The target is 7,8-dihydroneopterin aldolase from Bacteroidota, and the binder is an antibody Fv made of a VH and a VL domain.

Target sequence: MQITIKLKKMRFYAYHGLLPQERITGNNFVVEIIFTADVARSLESDNVDDTINYAAVYNLVKAEMAKPSRLLEHVAGRIFSKIKASFPEITSLKVALAKLNPPVGGEVDASEVIITDNGHPQL

Starting binder: VH: EVQLQESGPSLVKPSQTLSLTCSVTGDSVTSYIWSWIRKFPGNKLEYMGYILRSGSTYYHPSLKSRISITRDTSKNQHYLQLSSVTTEDTATYYCANRQGDYWGEGTLVTVSA VL: DIVLTQSPATLSVTPGDSVSLSCRASQSIYMSLHWYQQKSHESPRLLIKYADILESGIPSRFSGSGSGTDFTLSINSVETEDFGMYFCQQAFNYPYTFGGGTKLEIK

Backbone model:
Amino acid sequence: MQITIKLKKMRFYAYHGLLPQERITGNNFVVEIIFTADVARSLESDNVDDTINYAAVYNLVKAEMAKPSRLLEHVAGRIFSKIKASFPEITSLKVALAKLNPPVGGEVDASEVIITDNGHPQL
Amino acid sequence: EVQLQESGPSLVKPSQTLSLTCSVTGDSVTSYIWSWIRKFPGNKLEYMGYILRSGSTYYHPSLKSRISITRDTSKNQHYLQLSSVTTEDTATYYCANRQGDYWGEGTLVTVSA
Amino acid sequence: DIVLTQSPATLSVTPGDSVSLSCRASQSIYMSLHWYQQKSHESPRLLIKYADILESGIPSRFSGSGSGTDFTLSINSVETEDFGMYFCQQAFNYPYTFGGGTKLEIK
């Protein structure tokens, strides 16, 4: 009836950041998407039109990651909203956006922003 | 083109169950996520709940004990039931798809003794 | 629940004026805001989805902007057919909620 789909660890080199240097030199980012979709027909039909195209989701994320922002929350918010707009069958969505090796003056593996709506429960 | 039409009684007595039908033409009732929205006197809108294409439902927490949204694929219809109504349930009731680009014309339901 | 506050409650204008309607959310909803128009004796009509996406068939004089908590619907050169009620709706978290509306009326 409903299925949960994950796009794990999509990697990007992008130019988001509050510091001007970040917007010039860039940084490595990882995006993870988890969504629940109302796709009962895809379990009964082998038809791409009855399911969410994972490549379309990836390309949407790629397009938003190519638009620099100062705040990671803003980038993650754009990704969240664009996915919901493009795939109305999605009932719940989680977007995790991590900046690797962030310039915080110490050793930190990543800073991560997570946006989750309160749609249908996930496991 | 998808068209929606609400139908049902315009007058319901307190403590009874309000029952409305949304008739869908131009596509299958299973092709969309269907919502019910109501508009109170004074222009206050409330999103009551929806039924997924799979048939699973989600309801506004304040209505959860009283509301049922169902569908009948053979009649191409979906339904709203609201039990134990009071005068505070007087409103214009709309069916719509969850995305909000198709709406019925709305039906005024008055709850009065 | 996420509260949406619309202002002003009433906006009186002459056809040809340009106007902006405000919707403010009680918490960030990112860009998950829709705008509806409702004229007397009609059902709501979706104008803008996800803050700034114009719905198909809606005239280009309508536009939306904003993110986070502050959102604006703009009408460039109001036409006589534009008078009526305007509602914002958040689609970020269930239960979805509506603003109280702004009435656009002829001066």

Both the complex structures and the binding effects described here are computed, with each effect judged from how the predicted interface scores, and nothing has been measured in the lab.

The first mutant pairs VH S54Y, in CDR-H2, with VL Y50F, in CDR-L2 (residues are counted sequentially along each chain). Together the substitutions are predicted to be strongly deleterious, so the starting design remains the current lead. In that design, VH S54 packs against target M1 and hydrogen-bonds to target D38 through both its backbone and its side chain. Y54 still packs on M1 and reaches V39 and R41, with a side-chain hydrogen bond to the backbone of A40, but both bonds to D38 are gone. VL F50 keeps the tyrosine's packing on target S81, K84 and A85. The loss at D38 is the likelier cause, though the pair was not separated.

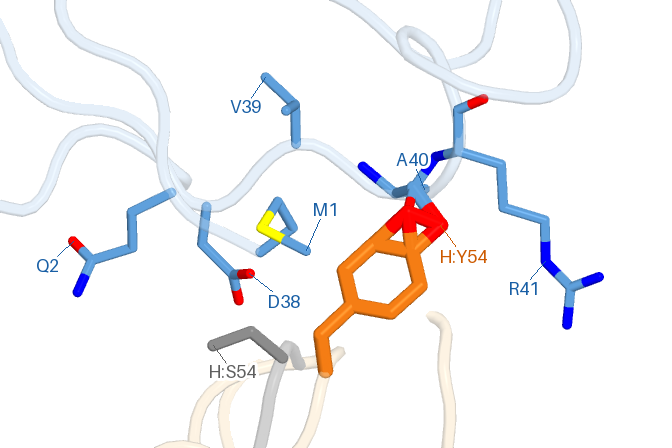
Close-up of VH S54Y beside target M1, D38, V39, A40 and R41, with the old side chain in gray, the new one in orange and the target's residues in blue. Here and below, any dashes link polar atoms that lie close in one sampled model; the text goes by what most predictions agree on, which may be fewer bonds.

Next comes VL F92M, in CDR-L3. Predicted binding is reduced, and the current lead stays in place. F92 packs on target F80, I115 and D117, whereas M92 packs only on F80. Elsewhere, VL D52 forms a new salt bridge with target K82, which evidently does not compensate in the prediction. Methionine is nonpolar too but has no aromatic ring, and that flat surface may be what this patch rewards.

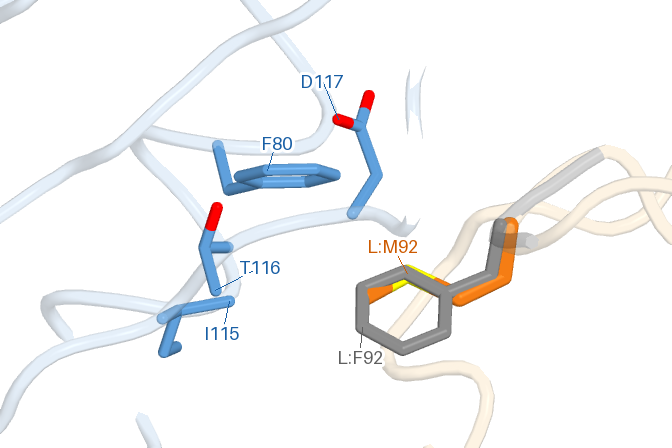
VL F92M close up, with target F80, I115, T116 and D117.

The next mutant changes VL S32, in CDR-L1, to tyrosine. Computed binding goes down sharply, and S32 is kept. The serine makes only light contact with target F80 and S81. For Y32 the model gives no pose reliable enough to read contacts from, so the structure cannot explain the result. One possibility is that a small residue fits here and a large ring does not.

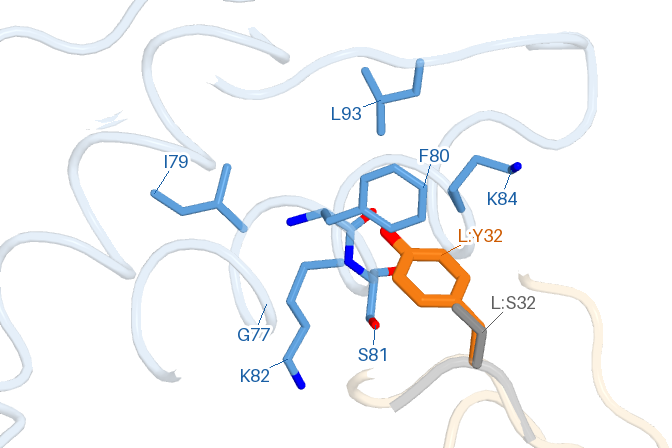
VL S32Y laid onto the earlier design's pose, near target F80, S81, K82 and K84.

Two CDR-H1 and CDR-L1 positions change together in the following mutant: VH T30L and VL M31F. The pair is predicted to be beneficial and becomes the current lead. VH position 30 has no steady contact with the target, either as threonine or as leucine. At VL position 31, methionine only grazes target R78 and S81, while F31 packs on H74, G77, R78 and S81. The contacts therefore point to the phenylalanine, whose larger aromatic surface probably covers more of the target, but no mutant tests either substitution alone.

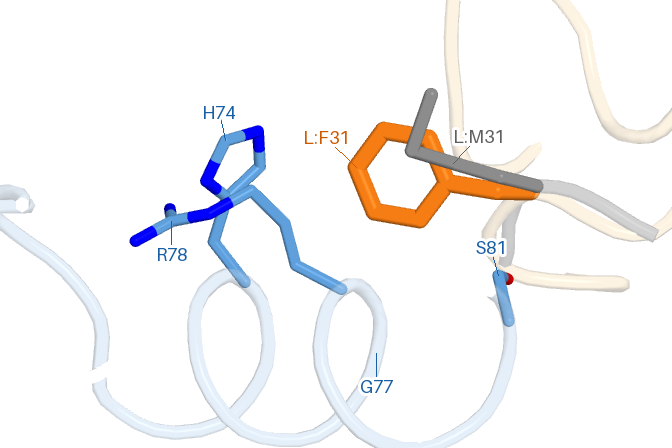
VL M31F close up, with target H74, G77, R78 and S81.

From this lead, VH I33V in CDR-H1 is combined with VH S56R in CDR-H2. The double mutant is predicted to be strongly deleterious and is not carried forward. V33 keeps only a light touch on target P88, where I33 also brushed D38 and E89. R56 looks productive in isolation, packing on target Q2 and D38 and forming a salt bridge with D38. Around it, however, VH L52 loses its packing on Q2 and T91, and VH R53 loses its backbone hydrogen bond to D38 and forms a salt bridge with target E89. VH Y58 gains packing on T91, and VH R98 on P88. A second arginine may compete with R53 for the same acidic residue.

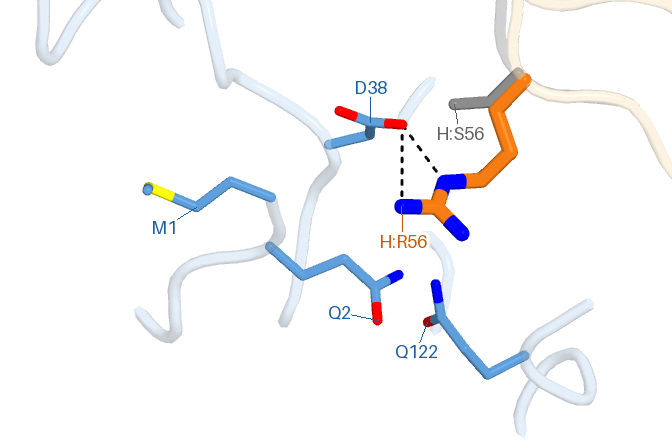
VH S56R with target M1, Q2, D38 and Q122, the old binder laid onto the new pose.

Position 33 is then changed alone, with VH I33H. Predicted binding is greatly reduced, so isoleucine stays. H33 lightly touches target P88 and E89 but no longer D38. VH Y50 gains packing and a hydrogen bond at target H120. Against that, L52 loses Q2, S54 loses M1, the R53 side chain loses its hydrogen bond to the backbone of D38, and VH R98 comes near target K84, which carries like charge. Trading a nonpolar side chain for a more polar one seems to suit this spot poorly.

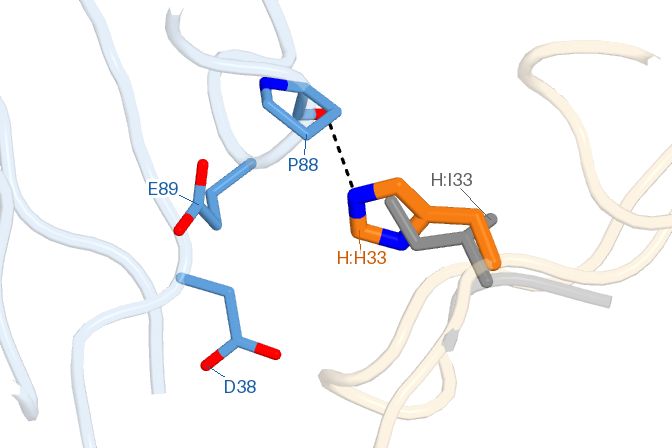
VH I33H close up, with target D38, P88 and E89.

The next mutant carries VH G55E, in CDR-H2, and VL E55L, in CDR-L2. Together they are predicted to be beneficial, and this mutant is the new current lead. Neither position has a steady contact with the target before or after the change. In effect, a negative charge leaves VL and another appears on VH, but the contacts do not show why that helps, or which substitution matters.

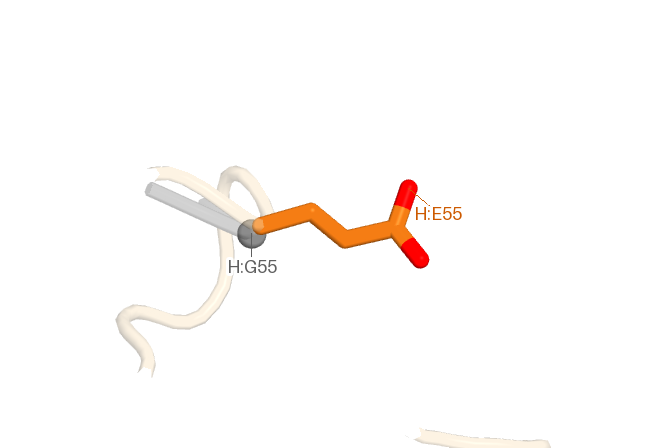
VH G55E close up, with no target residue near enough to be drawn.

VH I33V returns, this time with VH R98L in CDR-H3. The combination is predicted to be strongly deleterious, and the current lead is unchanged. In that lead, I33 packs on target D38, and the R98 side chain hydrogen-bonds to the backbones of target P88 and I90. V33 has no steady contact, and L98 packs on target L123 instead. The whole predicted pose shifts: L52 loses D38 and T91, and the R53 side chain loses its bond to the D38 backbone, while VL Y94 gains packing on H120. Leucine's side chain cannot hydrogen-bond, which probably contributes.

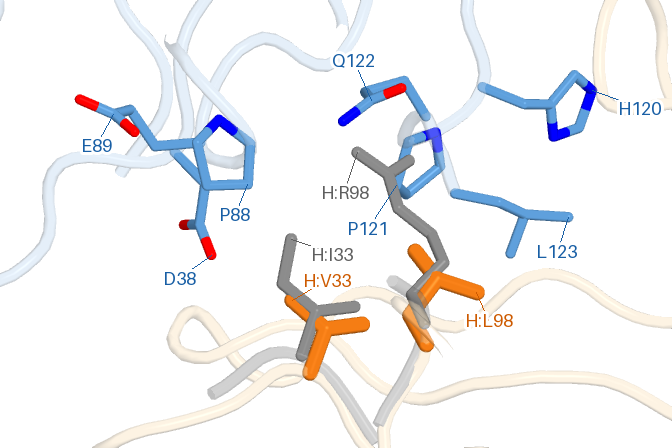
VH I33V and R98L close up, with target D38, P88, E89 and L123 among the residues drawn.

VH R98L appears again, now alongside VH R53Q in CDR-H2. Computed binding drops steeply, and both arginines are retained. R53 packs on target D38 and A40 and hydrogen-bonds to D38 with its backbone, as well as to the D38 backbone with its side chain. Q53 merely grazes those two residues. L98 lightly touches L123, the pose shifts once more, and L52 loses T91. Glutamine is polar but uncharged, so it cannot offer acidic D38 the attraction that arginine can.

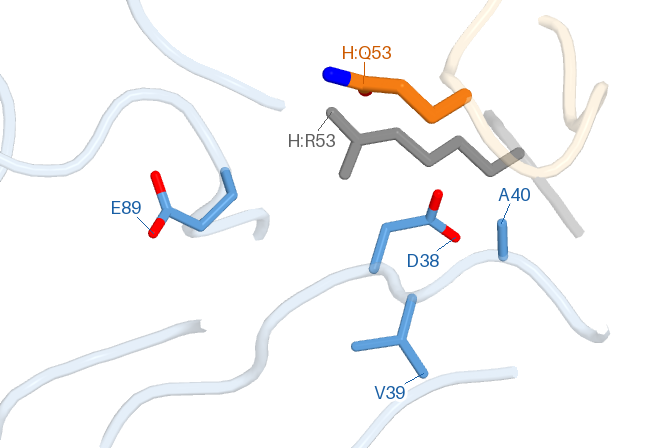
VH R53Q close up, with target D38, V39, A40 and E89.

At VL position 50, Y50S is tried by itself. The substitution is predicted to be deleterious, and tyrosine remains. Y50 packs on target S81, K84 and A85, while S50 only skims S81, K82 and A85. There are gains on the VH side, where I33 packs on P88 and E89 and the S54 side chain hydrogen-bonds to D38. But L52 loses T91, and R53 loses its packing on D38 and its side-chain bond to the D38 backbone. Serine is probably too small to replace the tyrosine's packing.

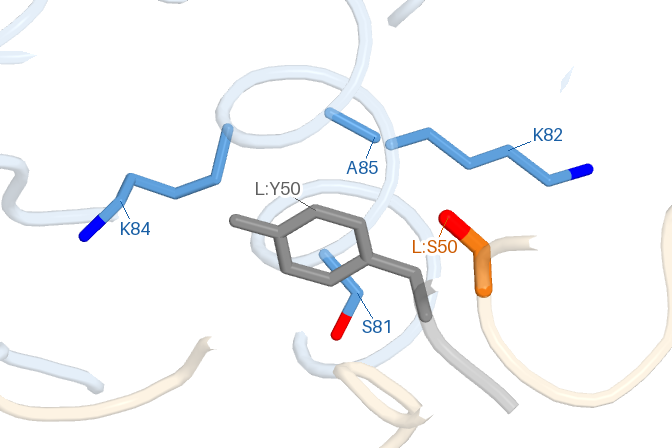
VL Y50S close up, with target S81, K82, K84 and A85.

The following mutant joins VH R98H to VL F92I. Predicted binding is strongly reduced, and the lead stands. What is at stake is clear: R98's hydrogen bonds to the backbones of target P88 and I90, and F92's packing on F80 and I115. What replaces them is not, because neither new side chain is placed reliably. The contacts cannot say which substitution does the harm.

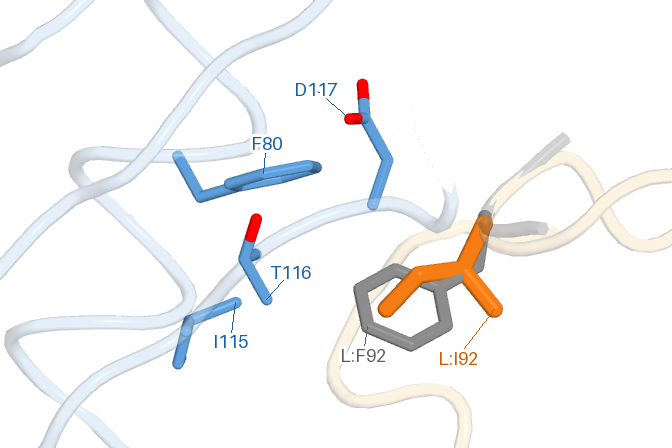
VL F92I close up, with target F80, I115, T116 and D117.

VL Y94T, in CDR-L3, is another single substitution. It is predicted to be beneficial and is carried forward as the current lead. The backbone hydrogen bond from position 94 to target N118 is preserved, and T94 adds a side-chain hydrogen bond to the same residue. VH S56 also gains a hydrogen bond to target H120, while VH Y58 loses its packing there. A small side chain that keeps a hydroxyl appears to suit polar N118.

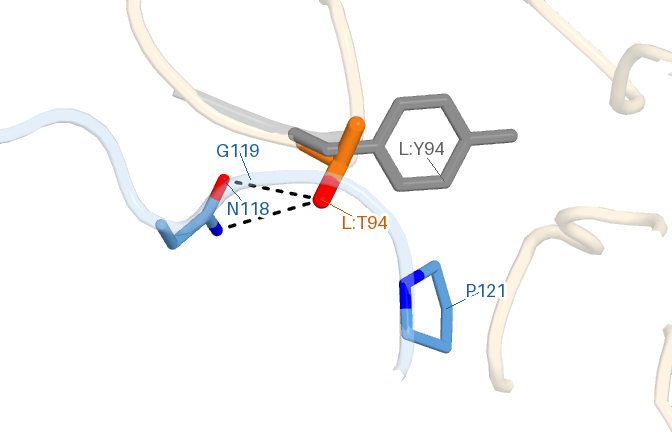
VL Y94T close up, with target N118, G119 and P121.

On that background, VH S54F is paired with VL T94N. The double mutant is predicted to be strongly deleterious, so S54 and T94 both stay. F54 packs on target M1 and A40 but gives up the serine's backbone hydrogen bond to D38. N94 keeps its backbone bond to N118 and loses the side-chain one. Hydrogen bonds from VH Y50 and S56 to H120 disappear too, as does R53's packing on A40. Extra nonpolar contact seems a poor exchange for so many polar ones.

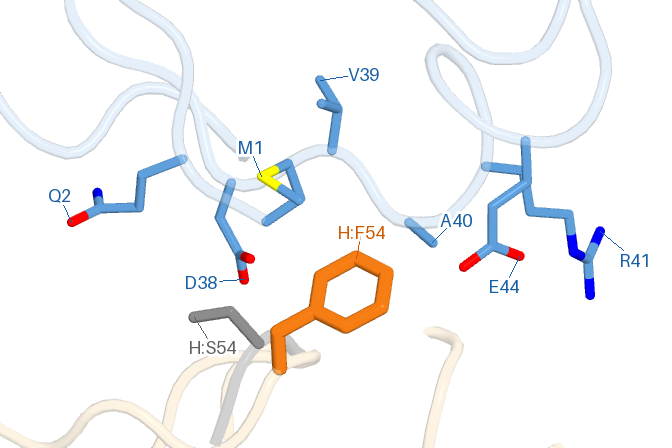
VH S54F close up, with target M1, D38, V39 and A40 among the residues drawn.

VH S56Y and VH Y58W, both in CDR-H2, come together in the next mutant. Predicted binding is reduced, and neither is adopted. S56 packs on and hydrogen-bonds to target H120; Y56 packs on Q2 and Q122 instead. W58 holds the tyrosine's packing on P121 and adds H120. S54 gains a side-chain bond to D38, and R53 loses A40. The lost hydrogen bond to H120 may weigh most, but the two substitutions are not separated.

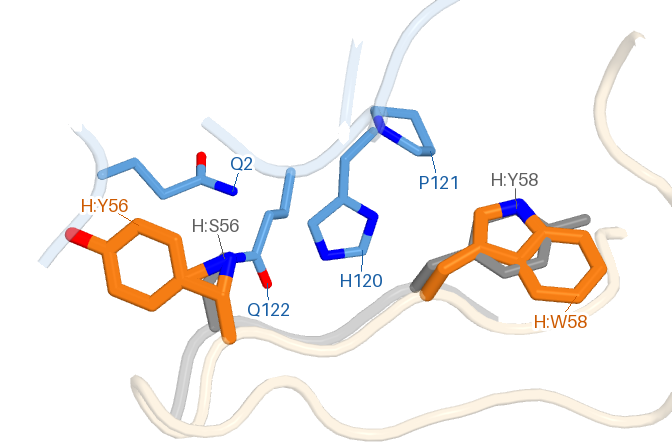
VH S56Y and Y58W close up, with target Q2, H120, P121 and Q122.

That leaves the VL Y94T mutant as the overall best, and its predicted binding is far better than the starting design's. It carries VH T30L and G55E with VL M31F, E55L and Y94T.

Best design: VH: EVQLQESGPSLVKPSQTLSLTCSVTGDSVLSYIWSWIRKFPGNKLEYMGYILRSESTYYHPSLKSRISITRDTSKNQHYLQLSSVTTEDTATYYCANRQGDYWGEGTLVTVSA VL: DIVLTQSPATLSVTPGDSVSLSCRASQSIYFSLHWYQQKSHESPRLLIKYADILLSGIPSRFSGSGSGTDFTLSINSVETEDFGMYFCQQAFNTPYTFGGGTKLEIK

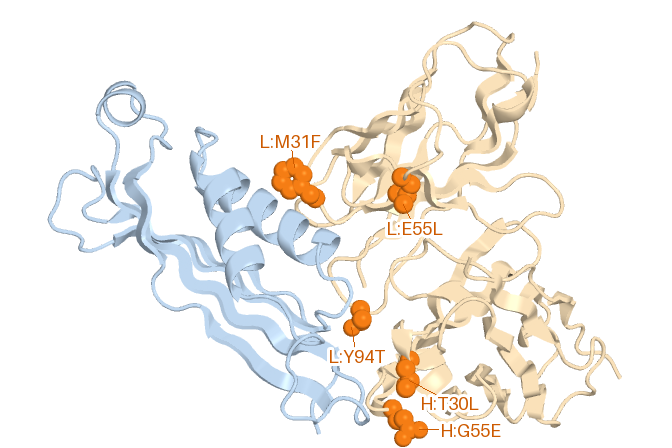
The whole complex, with the target in pale blue, the binder in pale orange and the side chains that differ from the starting design as orange spheres.

What the predictions favor is a VH that grips the target's D38 and the backbone near P88, and a VL that lays aromatic rings on the surface around F80, S81 and I115. On VH, position 53 favors arginine, whose charge complements D38, and position 98 favors arginine for its bonds to the P88 and I90 backbones; their replacements failed only in pairs, so each one's share is uncertain. Position 54 seems to want a small serine beside D38, since both aromatic replacements came in losing pairs. Position 56 also looks best as serine, with the same caveat. Position 33 favors isoleucine: histidine fails alone, valine only in company.

On VL, position 50 needs an aromatic ring more than a small polar residue, and position 92 favors phenylalanine over methionine, with isoleucine tested only in a pair. Phenylalanine at 31 is promising but unproven alone. Position 94 prefers threonine to tyrosine, and position 32 should stay small. The paired changes at position 55 of each chain help for reasons the contacts do not reveal. Above all, the predictions advise against trading the hydrogen bonds at D38, P88 and I90 for extra bulk or nonpolar contact.